# Minibinder mutations against an H2TH domain protein

The target was a DNA glycosylase/AP lyase H2TH DNA-binding domain-containing protein from Actinomycetota.

Target sequence: MDQARLAGVGNLIADEALWKAGLDPRRPASSLTTAETRRLHRHLRAVVSDLLERGGSHLGDLLAARVPGGRCPRDGEPLARDQVGGRTTWWCPRHQR

Starting binder sequence: MSEEEKEERKELIEEIKEDLAELFEKNGEPFAKRVENLSPEERKEVLRNILKNILRAVMFFLQ

All structures and effects on binding came from computational prediction, and none was measured.

## Design 1: A57V

A57, on the binder's second helix, only grazed target N11 and A14. Mutating it to valine was predicted to weaken binding relative to the starting design. The valine packed against target A14 and R87, but binder R9 lost its hydrogen bond to the backbone of target S30. The added bulk may have nudged the binder out of place.

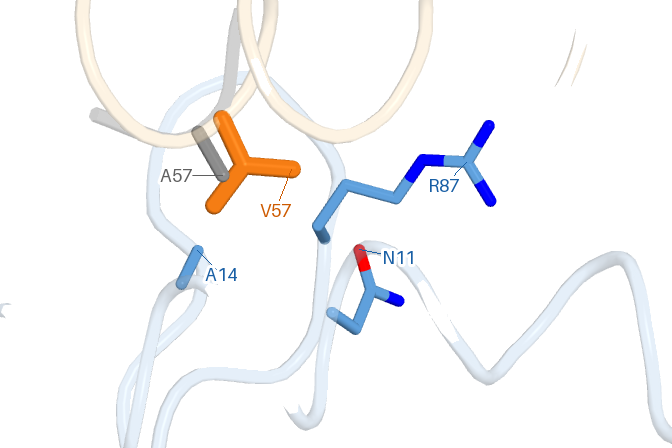
A57V near target N11, A14 and R87, with the old side chain gray, the new one orange and target residues blue. In every panel, a dashed line is a polar contact in that particular model; the discussion ignores those that don't recur across predictions.

## Design 2: F31Y/N53T

Binder F31, on the first helix, lay against target L51, L52 and G55, while N53, on the second, brushed target A7 and G10. The modelled interaction got stronger, making this the best design so far. Y31 kept both leucines and reached target L6 in place of G55, and T53 settled against target G10 and N11. Either improvement in packing could have been responsible.

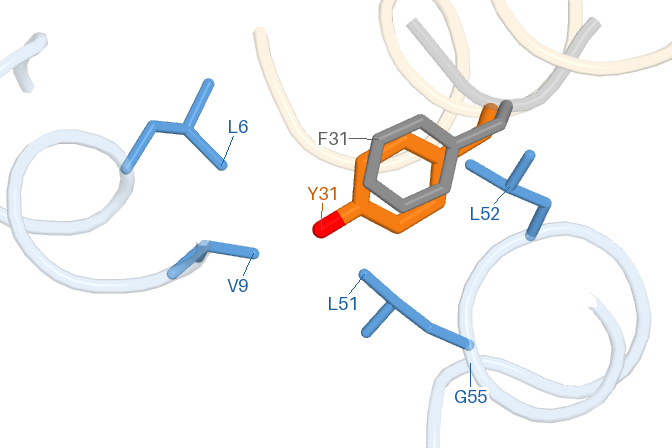
F31Y beside target L6, V9, L51, L52 and G55.

## Design 3: L23T/F60Y

In the F31Y/N53T binder, L23 contacted target R45 and V48, and the loop residue F60 touched target G85. Together the mutations weakened predicted binding. Y60 added contact with target V84 and a hydrogen bond to the G85 backbone, but T23 hardly reached the target, and binder Y31 lost target L6. The lost packing probably outweighed the new bond.

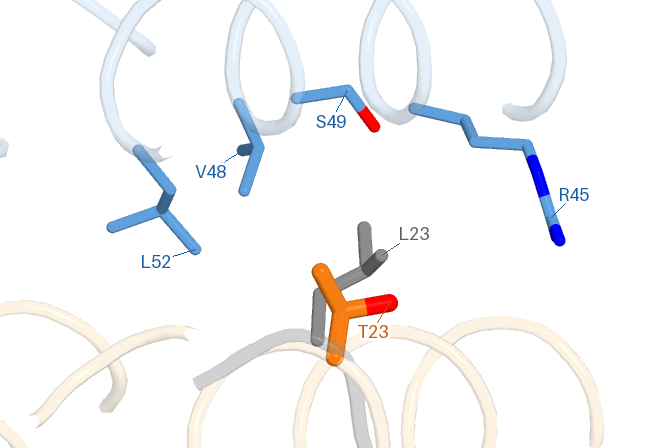
L23T with target R45, V48, S49 and L52.

## Design 4: L12I

Binder L12, on the first helix, rested against target T34, T37 and R38. Isoleucine left the modelled interaction about the same and was not kept. It held T37 and R38 but not T34, suggesting that this site tolerated a differently branched side chain of equal size.

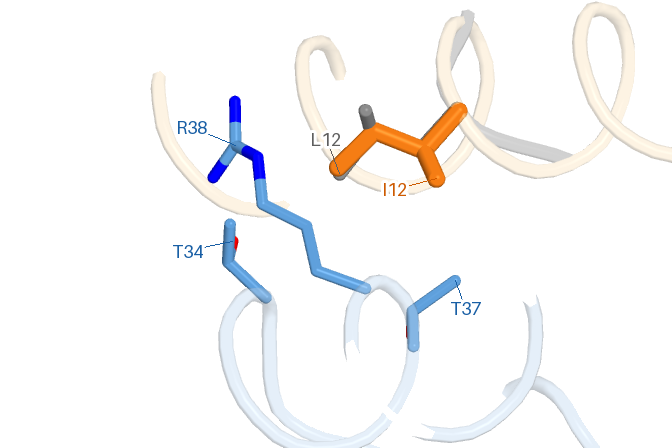
L12I next to target T34, T37 and R38.

## Design 5: L12V/E15Q/V58A

Binder L12 touched target T34, T37 and R38, E15 skimmed target H41, and V58 sat against target A14, L18 and L44. The combination was predicted to weaken binding greatly. The binder could no longer be placed reliably, so there were no new contacts to interpret. Shrinking a hydrophobic side chain on each helix may have removed too much packing, although E15Q could also have contributed.

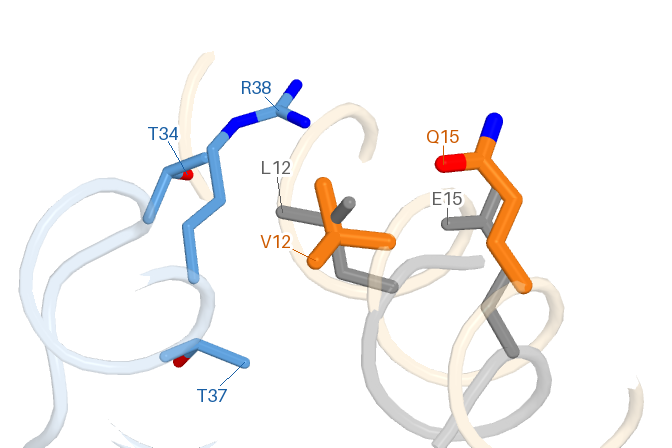
L12V and E15Q with target T34, T37 and R38.

## Design 6: V35K

Binder V35, at the end of the first helix, contacted target L6. With lysine there, the modelled interaction got weaker. K35 found no stable partner, and binder Y31 also lost L6. A charged side chain was probably a poor match for this hydrophobic spot.

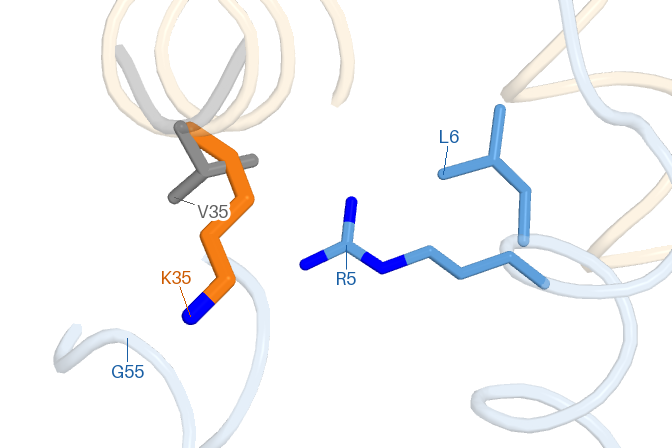
V35K near target R5, L6 and G55.

## Design 7: Y31V/E42L/F60H

Binder Y31 bridged target L6, L51 and L52, E42 had no consistent partner, and F60 touched target G85. Predicted binding fell sharply. V31 reached only L52, while L42 remained without a partner and H60 kept G85. Binder L20, F24 and V58 also lost contacts. Removal of the ring at position 31 seemed the likeliest cause, though it was not tested alone here.

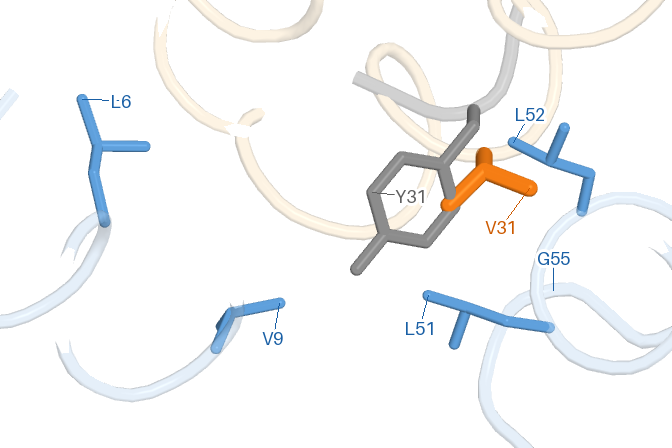
Y31V among target L6, V9, L51, L52 and G55.

## Design 8: L20F/E36R/L38P

Binder L20 packed against target L44 and V48. In the loop between the helices, E36 grazed target M1 and Q3, and L38 touched target Q3. The modelled interaction became much weaker. F20 additionally reached target H41 and R45, but neither loop residue held a contact and the binder shifted, losing its F24 packing and the salt bridge from its E8 to target R38. The larger ring, a loop constrained by proline, or both may have displaced it.

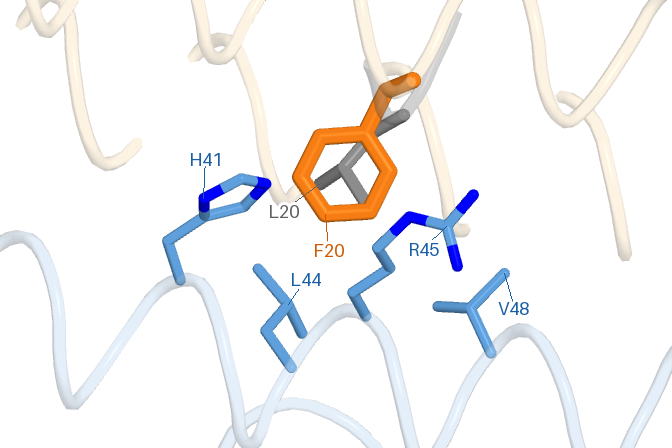
L20F against target H41, L44, R45 and V48.

## Design 9: E36T

Binder E36 made only glancing contact with target M1 and Q3. Threonine alone was predicted to strengthen binding, and F31Y/E36T/N53T became the best design so far. T36 packed against target L6. Its short, uncharged side chain carries a methyl group, which probably suited that leucine better than a carboxylate did.

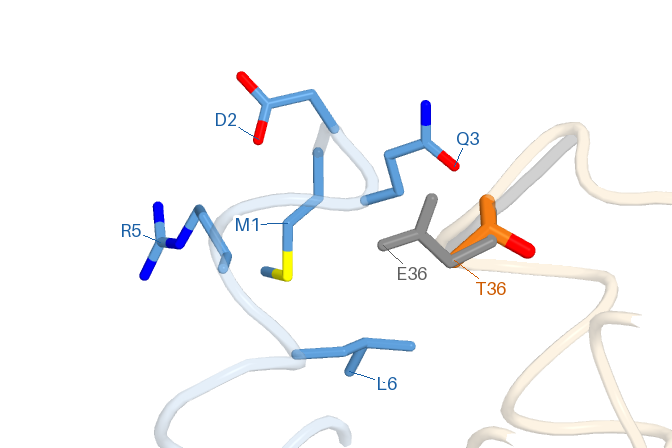
E36T beside target M1, D2, Q3, R5 and L6.

## Design 10: L12F/F24E

Binder L12 lay against target T34, T37 and R38, and F24 covered target V48 and L52. This pair made the modelled interaction far weaker, and no dependable binding position emerged. A charge facing hydrophobic residues was a plausible cause, as was crowding by the ring at position 12, but the two could not be separated.

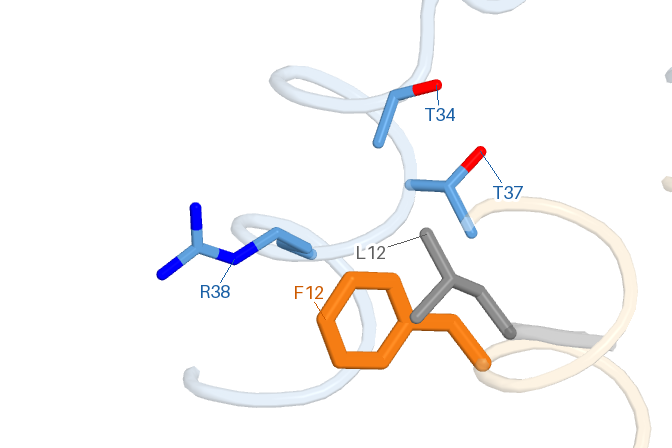
L12F with target T34, T37 and R38.

## Design 11: L12I

Binder L12, still touching target T34, T37 and R38, was again mutated to isoleucine, now with E36T present. Predicted binding was essentially unchanged, so leucine stayed. I12 kept all three contacts, consistent with the two isomers filling the site about equally well.

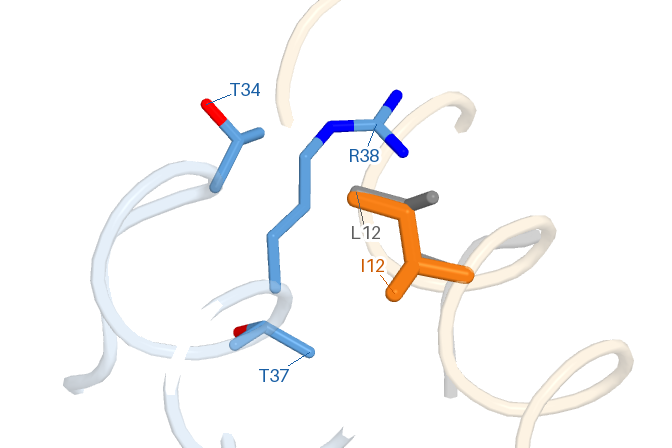
L12I facing target T34, T37 and R38.

## Design 12: T53V

Binder T53 sat against target G10 and N11. Valine, which swaps the hydroxyl for a methyl, made no appreciable difference to the modelled interaction and was not adopted. It kept both contacts, so the small branched shape probably mattered more than the hydroxyl.

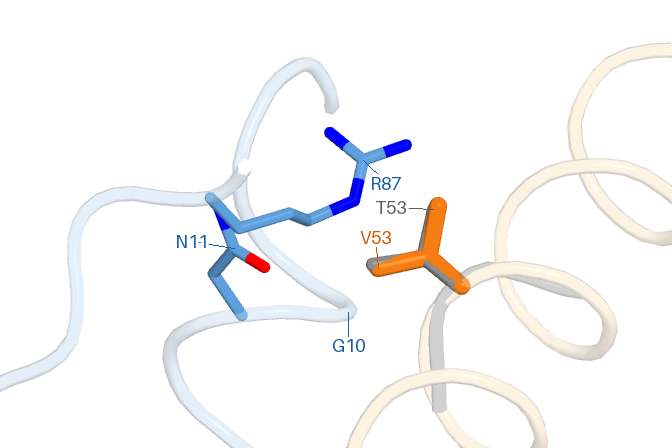
T53V near target G10, N11 and R87.

## Design 13: Y31E

Binder Y31 spanned target L6, L51 and L52. Glutamate was predicted to weaken binding severely. E31 scarcely reached L52, binder L20 and F24 lost packing, and binder R34 lost its hydrogen bond to the L52 backbone. A carboxylate apparently could not replace a broad ring among these leucines, and neighboring contacts loosened with it.

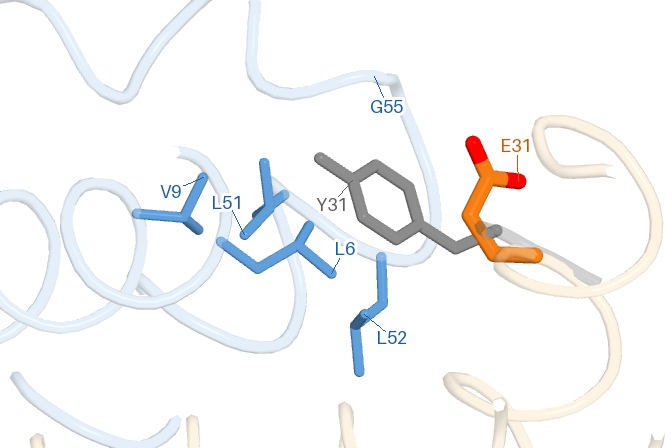
Y31E with target L6, V9, L51, L52 and G55.

## Design 14: I54F

Binder I54, on the second helix, fitted against target G10 and I13. With phenylalanine, the modelled interaction got much weaker. F54 kept both and reached target V48, but binder L20 lost V48, binder E8 lost its salt bridge, and binder R9 lost its bond to target S30. The ring probably took up space that the first helix needed.

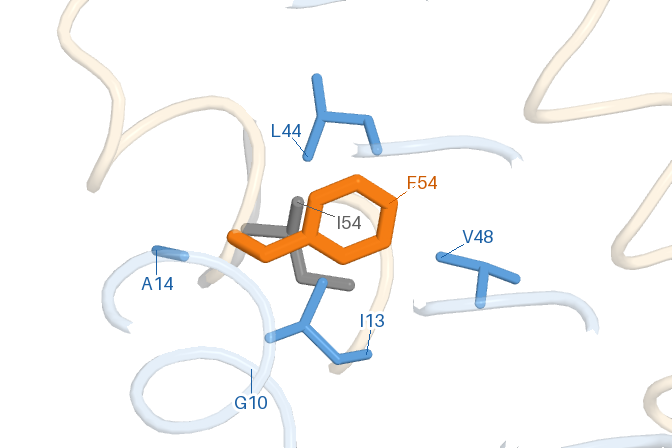
I54F among target G10, I13, A14, L44 and V48.

## Design 15: I16L/L23D

Binder I16 touched target H41, and L23 touched target R45 and V48. The pair was predicted to weaken binding. L16 added target L44, and D23 formed a salt bridge with R45 but gave up V48. As with L23T, a short polar residue seemed a poor substitute for leucine, although neither mutation was tested alone.

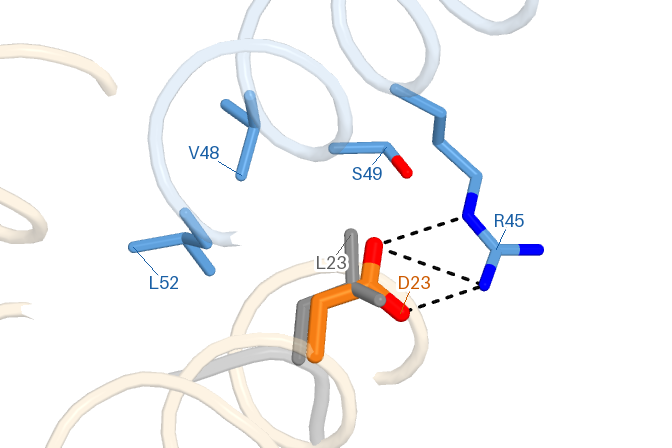
L23D next to target R45, V48, S49 and L52.

## Design 16: Y31I

Binder Y31, in contact with target L6, L51 and L52, was mutated to isoleucine. A much weaker modelled interaction followed. I31 held only L52, and binder R34, T36 and L38 lost contacts with target L52, L6 and Q3, respectively. Hydrophobicity alone appeared insufficient: as valine and glutamate had suggested, the site seemed to need the reach of an aromatic ring.

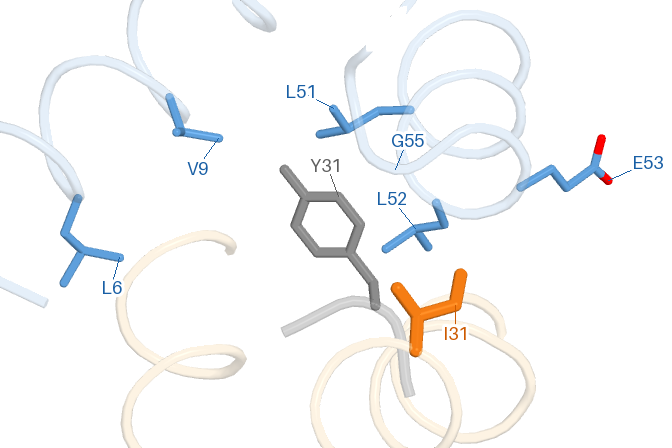
Y31I beside target L6, V9, L51, L52, E53 and G55.

## Design 17: L12I/I50M/M59F

Binder L12 contacted target T34, T37 and R38. On the second helix, I50 touched target V9 and M59 only brushed target A29. The mutations were predicted to strengthen binding, and all three were kept. I12 retained the same partners, M50 reached target L6 as well as V9, and F59 packed against target A29 and L40. Since L12I alone had been neutral, the gain probably came from M50, F59 or both.

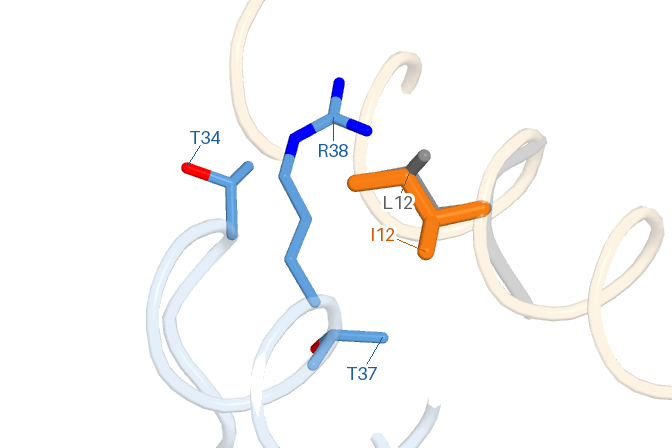
L12I alongside target T34, T37 and R38.

## Final design: L12I/F31Y/E36T/I50M/N53T/M59F

Design 17 was the best overall, with a confidently modelled interface and far stronger predicted binding than the start.

Final binder sequence: MSEEEKEERKEIIEEIKEDLAELFEKNGEPYAKRVTNLSPEERKEVLRNMLKTILRAVFFFLQ

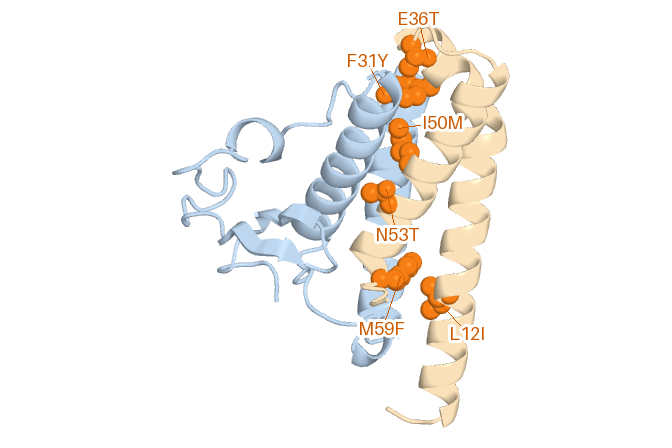
The final complex, with the target pale blue, the binder pale orange and side chains that differ from the start as orange spheres.

## What this target wants from a binder

The predictions favored two helices with closely fitted hydrophobic packing. On the binder's first helix, this meant leucine or isoleucine at 12, and I16, L20, L23 and F24 along the target helix from H41 to L52. An aromatic ring at 31, facing target L51 and L52, was the clearest preference. Polar contacts accompanied this strip: binder E8 and D19 formed salt bridges with target R38 and R45, and binder R9 and R34 hydrogen-bonded to the target backbone.

In the binder's loop, threonine at 36 was favored beside target L6. On the second helix, the predictions favored threonine or valine at 53 and isoleucine at 54 around target G10, with binder V58 filling the patch at target A14, L18 and L44. Methionine at 50 and phenylalanine at 59, tested only in combination, extended the packing.

The predictions argued against charged residues facing the target's leucines, smaller side chains at binder position 31, and extra bulk at 54 or 57. Designs that gained a hydrogen bond or salt bridge while giving up hydrophobic packing were predicted to bind more weakly.